A tryptophan on one of the target's helices is the landmark of this site, with nonpolar side chains around it and arginines and a histidine farther along the surface. The target is a PTS EIIB type-4 domain-containing protein from Thermoanaerobacteraceae, and the binder is a three-helix minibinder of 77 residues.

Target sequence: MGIIFWRVDGRLIHGQIAIAWARLLNVDEIAVISDEVVNDEFQKNLLELAVPPGVKLTVCSVKKAKKLIEKEYFKGKRTMVVFKYIKEAVQLVKEGINIPSLNIGGVYYSEGKTQYNKALSLDENDIKDLKFLKEKGVELFYQVAPMNEKEPLTKYVSL

Starting binder: EEEEEEEEFEELFEEMDAEDLMFEMIIDFADIVIRVARRLSKSGNPENREELILYLLQYVEEFLEDIREFLEERRRQ

This is the structural model for those sequences.
Amino acid sequence: MGIIFWRVDGRLIHGQIAIAWARLLNVDEIAVISDEVVNDEFQKNLLELAVPPGVKLTVCSVKKAKKLIEKEYFKGKRTMVVFKYIKEAVQLVKEGINIPSLNIGGVYYSEGKTQYNKALSLDENDIKDLKFLKEKGVELFYQVAPMNEKEPLTKYVSL
Amino acid sequence: EEEEEEEEFEELFEEMDAEDLMFEMIIDFADIVIRVARRLSKSGNPENREELILYLLQYVEEFLEDIREFLEERRRQ
């Protein structure tokens, strides 16, 4: 109960892979934690179209997510958290929130990034962020879809 | 406790029927296409319609790639 899965996915819940995770894990709620998304009305409307039936969608900033977690808002639910960027998970950990394990599920190519695998493209800031998370004891694993093998992120990236 | 959590996680994936998950992905895809189509039919704003059409096109492209990759992984096994 509570937050049972933490994922970084640049596609958020668009496409079917994040939804497949939510269904496999039998979640009651998906919490999208992203400062970019919370301030974009069109992105929020698209997320509401994409959420599967029977699953509650919460979209919030990192700061609000901290407040919700501290007030035990997610207690008694099965919640999957999705960040759009690695930096959002880092920001939450810097605020004192414990993330035991983080699925690096889809970090996609953009200018300036090096591609390590088809859904794993990272720049220097991403690598600094991942090193910070590892130092804080966060388990980091690469697994795009539930049917894929769970792999330690260090198989692809030196941390 | 950490070992027990990892074993439960692995057992869930081993017991998961990958074809059933793929069929759920297809059903969810169809549901979302219908939802977008219904939003399109009710939208009086041309800019909203154009953005929804572009979203639908991208959504279809990503779905096709997801299913193709799923099937290609299954054939390797």
């Amino acid at each position: 109960m509570g937050i049972i899965f933490w994922r970084v996915d640049g596609r958020l819940i668009h496409g079917q892979i994040a939804i497949a995770w939510a269904r496999l894990l039998n979640v009651d709620e998906i919490a999208v934690i992203s400062d970019e998304v919370v301030n974009d009305e069109f992105q929020k409307n698209l997320l509401e179209l994409a959420v599967p039936p029977g699953v509650k969608l919460t979209v919030c900033s990192v700061k609000k997510a901290k407040k919700l977690i501290e007030k035990e808002y997610f207690k008694g639910k099965r919640t999957m958290v999705v960040f759009k960027y690695i930096k959002e998970a880092v920001q939450l950990v810097k605020e004192g929130i414990n993330i035991p394990s983080l699925n690096i599920g889809g970090v996609y190519y953009s200018e300036g990034k090096t591609q390590y695998n088809k859904a794993l493209s990272l720049d220097e800031n991403d690598i600094k962020d991942l090193k910070f998370l590892k130092e804080k004891g966060v388990e980091l694993f690469y697994q795009v879809a539930p049917m894929n093998e769970k792999e330690p992120l260090t198989k692809y990236v030196s941390l | 406790e950490e070992e027990e959590e990892e074993e439960e996680f692995e057992e869930l994936f081993e017991e998961m029927d990958a074809e059933d998950l793929m069929f759920e992905m297809i059903i969810d895809f169809a549901d979302i296409v219908i939802r977008v189509a219904r939003r399109l039919s009710k939208s009086g704003n041309p800019e909203n319609r154009e953005e929804l059409i572009l979203y639908l096109l991208q959504y279809v492209e990503e779905f096709l790639e997801d299913i193709r990759e799923f099937l290609e992984e299954r054939r390797r096994q």

At the start, binder F9 and F13 in helix 1 rest on that tryptophan, target W21. Helix 2 lies across target Q16, I19, A20 and R23, and helix 3 runs past target R11 and H14. All structures here are computed models, and every outcome is a prediction drawn from them, not a measurement. Each trial makes substitutions in the reference, the best binder so far, and is compared with it.

What does E5->L do, at a helix 1 position with no lasting contact with the target?

Prediction: Predicted affinity increases, and this design becomes the reference. L5 packs against target I4, as does binder F9, while binder E8 gains a salt bridge to target R78 and binder L12 leaves target L24. Leucine probably gives this end of the helix a nonpolar anchor that glutamate cannot supply.

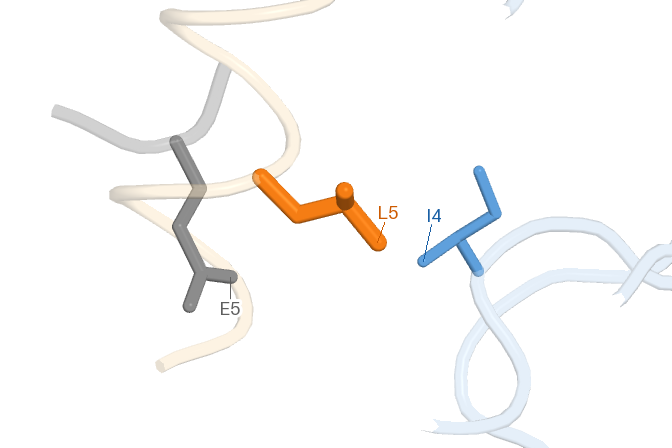
E5->L beside target I4, with the old binder laid onto the new pose, the old side chain gray, the new one orange and the target blue. These views use one predicted model apiece and draw its polar contacts as dashes; the description keeps to bonds found in a majority of the models.

What happens with E8->D and D28->E, where the old residues form salt bridges to target R78 and R23 respectively?

Prediction: The pair scores below the reference. E28 keeps its bridge and touches target I19, but D8 loses R78, and binder F9 and F13 come away from target I4 and W21. Aspartate may be too short at position 8, though neither substitution is tested alone.

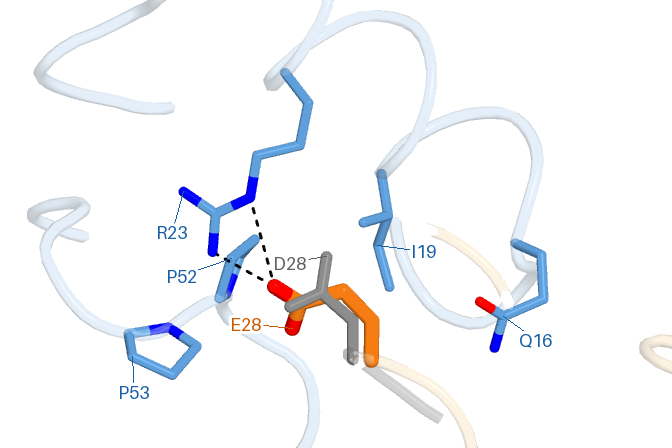
D28->E among target Q16, I19, R23, P52 and P53.

How do E8->G and M16->Q fare, given that E8 pairs with target R78 and the loop residue M16 lies on target L24, P146 and M147?

Prediction: Predicted affinity is lower. Neither new residue holds a contact, and binder F9, L12 and F13 each lose some packing. Glycine may loosen the helix as well as removing the charge, and glutamine may be too polar for its patch.

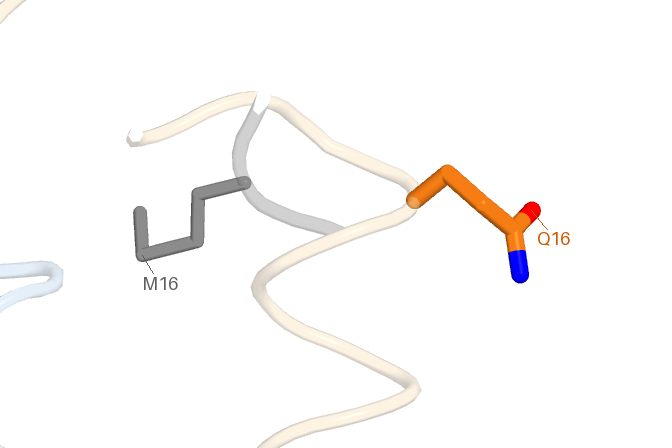
M16->Q, with the old binder laid onto the new pose and no target residue near enough to draw.

L5 rests on target I4, while L52 in helix 3 only grazes target F42, L46 and L49. What comes of L5->A with L52->I?

Prediction: The design falls far behind and has no reliable placement on the target. Alanine may be too small to anchor on I4, and the branching of isoleucine near the backbone may disturb helix 3. Their shares cannot be separated.

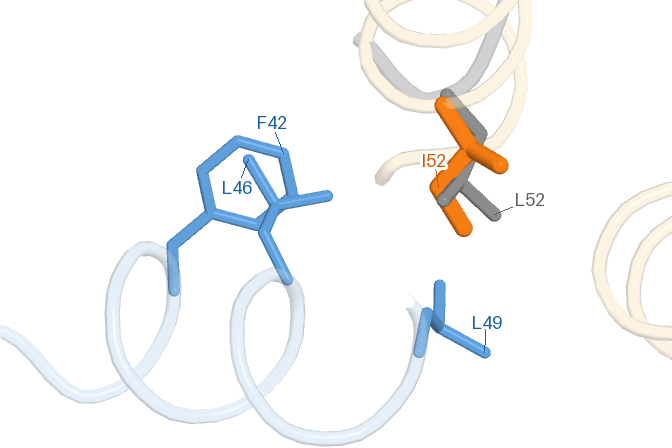
L52->I near target F42, L46 and L49.

What is the effect of E10->L, which replaces another helix 1 glutamate that has no regular target partner?

Prediction: It is expected to hurt greatly, and the binder's position becomes uncertain. No lost contact of E10 explains this. Leucine here may create a competing sticky patch or change how the binder's helices assemble.

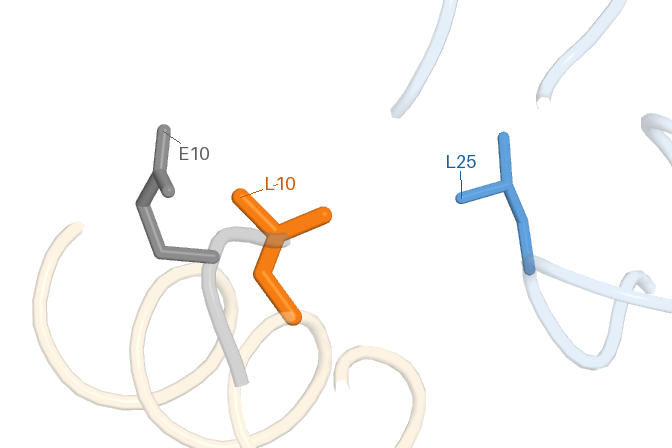
E10->L near target L25, with the variant laid onto the earlier design's pose.

What about E8->R, at the salt bridge to target R78, together with F63->L, where helix 3 meets target Q16?

Prediction: Predicted affinity decreases sharply, with no trustworthy model of the complex. Arginine would face a like charge, and leucine would remove aromatic bulk. Designs with aspartate, glycine or arginine at position 8 all lose ground, which suggests that glutamate matters, although each carries a second substitution.

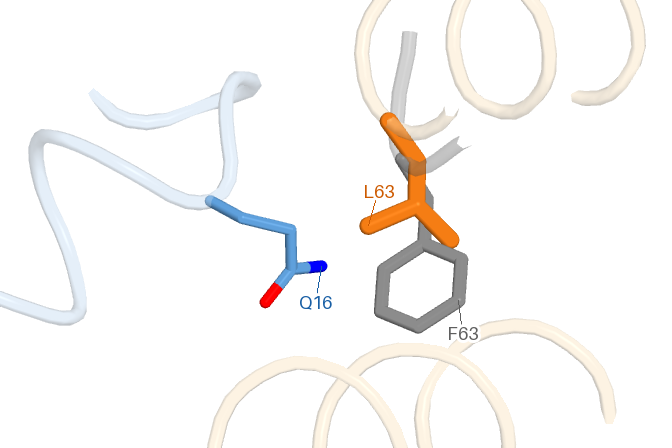
F63->L beside target Q16.

M16 touches target L24, P146 and M147, and E62 forms a salt bridge with target R11. How do M16->I and E62->M compare?

Prediction: The result is about level, so the reference stays. I16 retains L24 and P146, M62 lies along target R11, H14 and G15, and binder E73 gains a hydrogen bond to target N148. New packing may make up for the missing bridge, or the substitutions may offset each other.

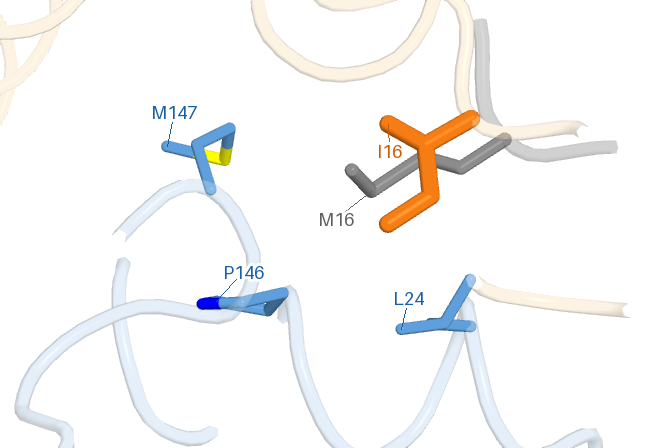
M16->I with target L24, P146 and M147.

What follows from E2->D and F29->P, when E2 touches target P100 and F29 in helix 2 just brushes target Q16?

Prediction: This design scores far below the reference and finds no convincing bound arrangement. Proline is the likelier cause, since it lacks the backbone hydrogen that a helix relies on, but the trial does not isolate it.

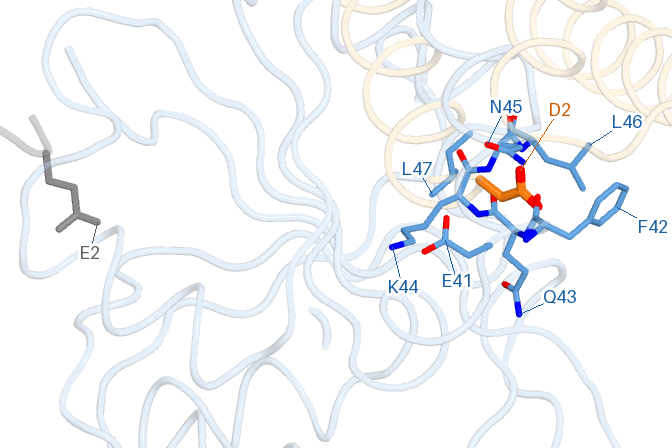
E2->D with target residues E41 through L47, the variant laid onto the earlier design's pose.

In helix 2, L21 sits on target A20 and P146, and M25 on target Q16 and A20. What do L21->W and M25->V do?

Prediction: Predicted affinity is much lower, and the modeled complex is too uncertain to read. Tryptophan may crowd the space around A20, while valine may lack the reach of methionine.

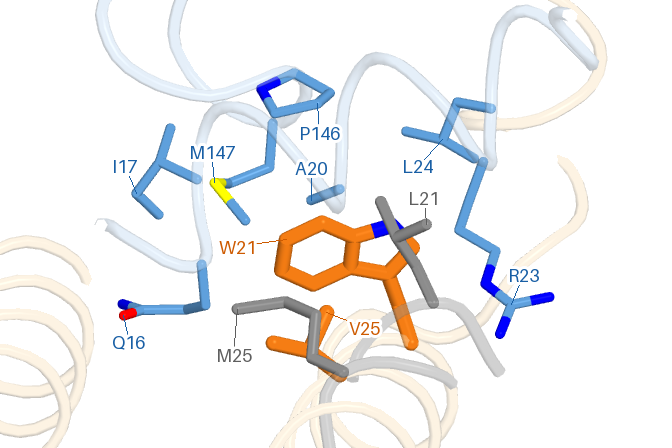
L21->W and M25->V among target residues including Q16, A20, L24 and P146.

How does the binder respond to L12->E, at a helix 1 leucine that leans on target L25?

Prediction: It comes out behind. E12 has no stable partner, binder L5 and F9 leave target I4, and binder E8 loses target R78, although binder E65 gains a salt bridge to target K118. A charge on this nonpolar face probably unseats helix 1.

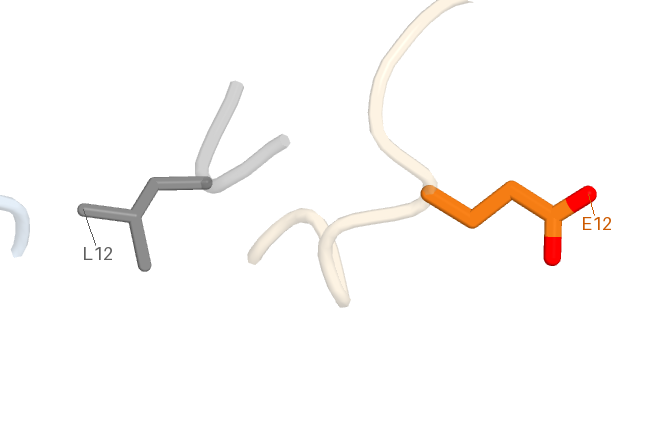
L12->E, with the old binder laid onto the new pose and no target residue within drawing range.

And what of L12->F, at the same contact with target L25?

Prediction: Predicted affinity decreases. F12 reaches target L24 as well as L25, but binder F9 loses target I4 and binder M16 loses target P146 and M147. The larger ring seems to displace its neighbors, so size appears to matter here along with nonpolar character.

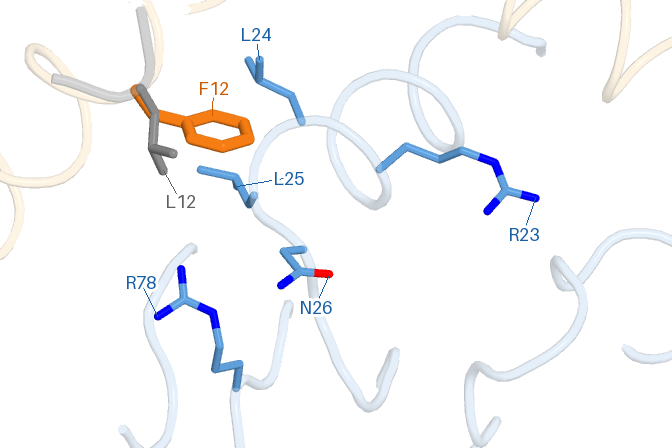
L12->F near target R23, L24, L25, N26 and R78.

E11 has no persistent target contact, while Y59 in helix 3 lies against target H14 and hydrogen-bonds to target Q16. What happens with E11->K and Y59->E?

Prediction: Predicted affinity is higher, and both substitutions join L5 in the reference. E59 still lies against H14 and now hydrogen-bonds to it and to the backbone of target G15. Binder Y55 shifts from H14 to target L49, and binder R35 and E62 gain hydrogen bonds to the target backbone at E48 and G15 respectively. A carboxylate plausibly suits the hydrogen-bond donors of the H14 loop. K11 stays clear of the target but could contribute by easing repulsion within the very acidic helix 1.

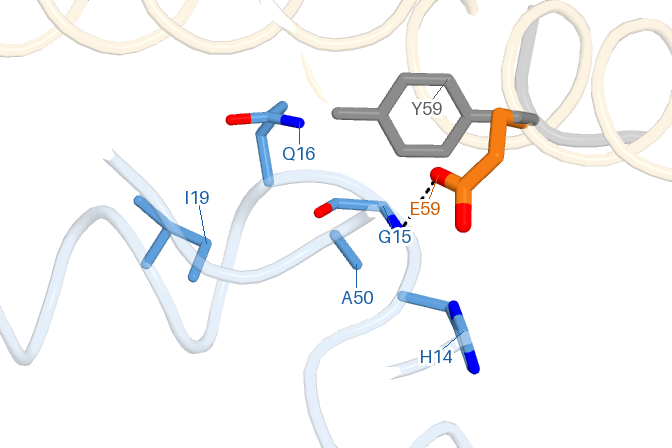
Y59->E among target H14, G15, Q16, I19 and A50.

What is the result of L5->Y, at the contact with target I4, plus Y55->N, whose old ring covers target L46 and L49?

Prediction: The pair is expected to hurt badly, and no dependable binding pose emerges. Tyrosine may fit I4 less well than leucine, and the small, polar asparagine would leave the target's leucines poorly covered. Either could be responsible.

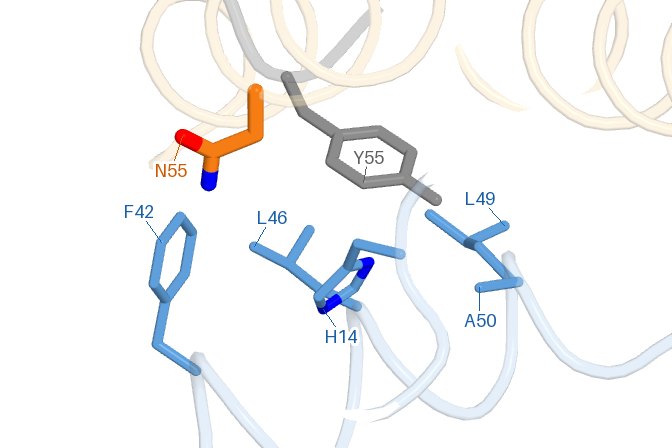
Y55->N near target H14, F42, L46, L49 and A50, with the variant laid onto the earlier design's pose.

E62 now touches target R11 and H14 and hydrogen-bonds to the backbone of target G15, while E69 forms a salt bridge with target K118. How do E62->D and E69->A fare?

Prediction: They come out ahead, and both are carried into the reference. D62 forms a salt bridge with R11 and nestles against G15, binder Y55 regains H14, and A69 makes no lasting contact. The shorter acid may fit better beside binder E59, and alanine may steady the helix, so neither can take sole credit. The K118 bridge appears dispensable.

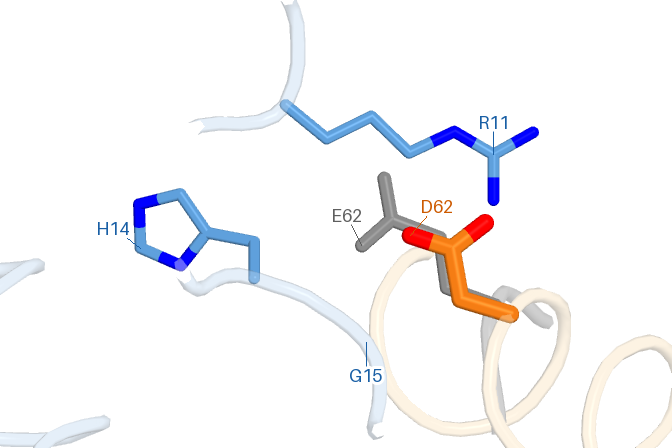
E62->D with target R11, H14 and G15.

What about I32->V and D66->V, where I32 meets target A50, and D66 touches target I17 and hydrogen-bonds to the backbone of target Q16?

Prediction: The design scores below the reference. The valines keep A50 and I17, but the backbone hydrogen bond disappears, and binder M16, D28 and F29 lose target M147, I19 and Q16 respectively. New contacts, including a hydrogen bond from binder D62 to target H14, do not make up the difference. The cost may lie in the lost polar anchor or in the smaller side chain at position 32.

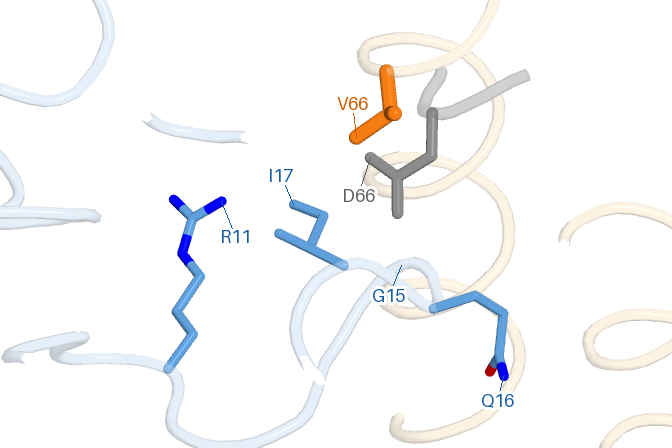
D66->V beside target R11, G15, Q16 and I17.

E3 keeps no regular contact with the target, and E65 only skims target R11. What do E3->V and E65->F bring?

Prediction: Predicted affinity drops steeply. Neither new residue engages the target, and binder D28 slips off target I19. So small a change in contacts does not explain so large a loss.

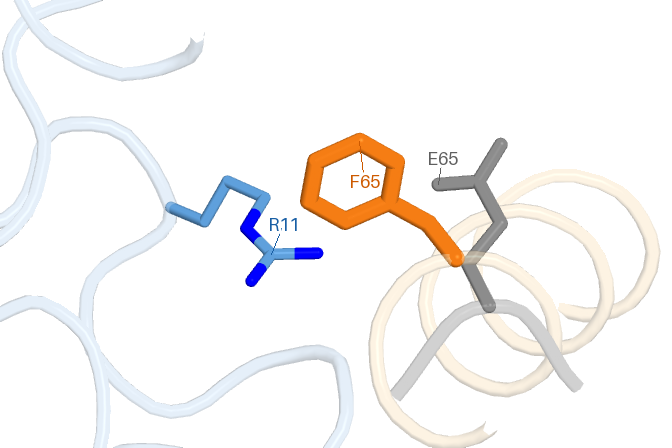
E65->F near target R11.

How does E7->S, at a helix 1 position without a steady partner, combine with M25->Q, at the contact with target Q16 and A20?

Prediction: The combination comes out far behind, and the binder cannot be placed with confidence. Glutamine is close to methionine in length, but its amide may be poorly suited to lying against A20. Serine could also weaken helix 1.

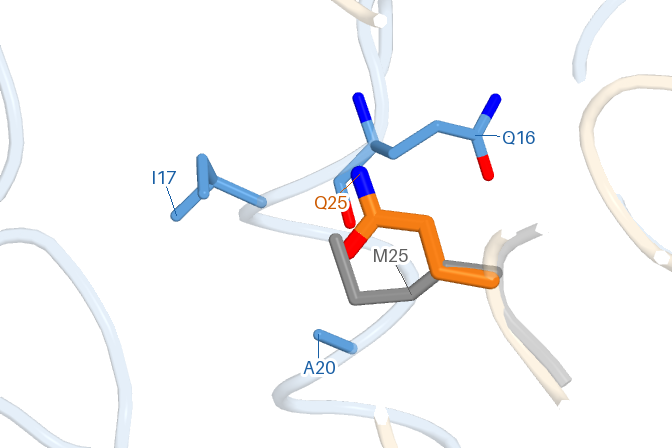
M25->Q with target Q16, I17 and A20, the variant laid onto the earlier design's pose.

What if M25->Q, at that same contact, is paired with E3->V, whose glutamate has no firm hold on the target?

Prediction: Predicted affinity is again far lower, with no well-defined complex. Suspicion of glutamine grows, but E3->V also appears in another design that falls far behind, so the cause remains ambiguous.

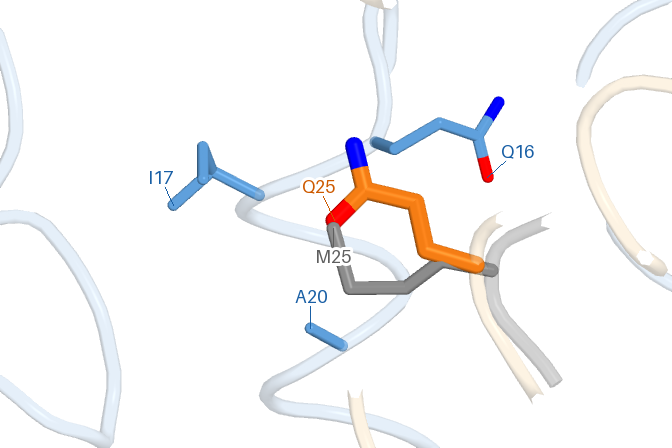
M25->Q laid onto the earlier design's pose, beside target Q16, I17 and A20.

What happens when E10->L, at a position with no stable target contact, accompanies M25->Q over target Q16 and A20?

Prediction: This design scores far below the reference, and its bound position is unresolved. Because E10->L alone causes a large predicted loss in an earlier reference, the trial says little about glutamine itself.

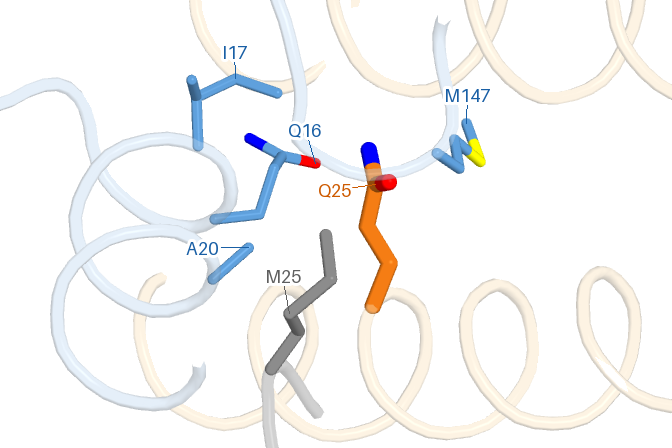
M25->Q near target Q16, I17, A20 and M147.

The best design overall carries E5->L, E11->K, Y59->E, E62->D and E69->A. Its predicted affinity is far higher than that of the start, and its interface is modeled with confidence.

Final binder: EEEELEEEFEKLFEEMDAEDLMFEMIIDFADIVIRVARRLSKSGNPENREELILYLLQEVEDFLEDIRAFLEERRRQ

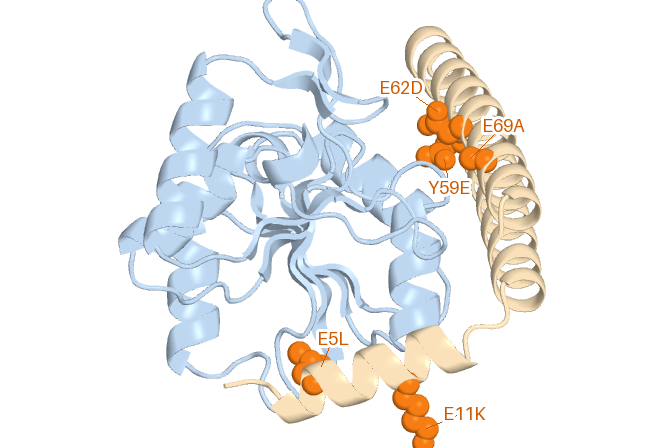
The whole final complex, with the target pale blue, the binder pale orange and the side chains that differ from the start as orange spheres.

What does this target want from a binder?

The predictions favor a nonpolar face along helix 1 and the following loop, with binder L5, F9, L12, F13 and M16 covering target I4, W21, L24, L25, P146 and M147. Leucine does best among the residues tried at positions 5 and 12, and glutamate at position 8 has the charge and reach to meet target R78. In helix 2, the favored design keeps L21 and M25 over target A20, D28 paired with target R23, I32 on target A50, and R35 bonded to the target backbone at L49 and V51.

For helix 3, the predictions favor acidic side chains facing the target stretch from R11 to Q16: glutamate at binder position 59 for H14 and the G15 backbone, aspartate at 62 for R11, and aspartate at 66 for the Q16 backbone. Aromatic rings flank these acids, with binder Y55 on target H14, L46 and L49, and binder F70 on target I17, P146 and M147.

The clearest things to avoid, each tested alone, are glutamate or phenylalanine at binder position 12 and leucine at 10. Paired substitutions also argue, less firmly, against polar replacements at 16, 25 and 55, extra bulk at 21, proline within helix 2, and nonpolar residues in place of the glutamates at 3 and 65, even though these hardly meet the target.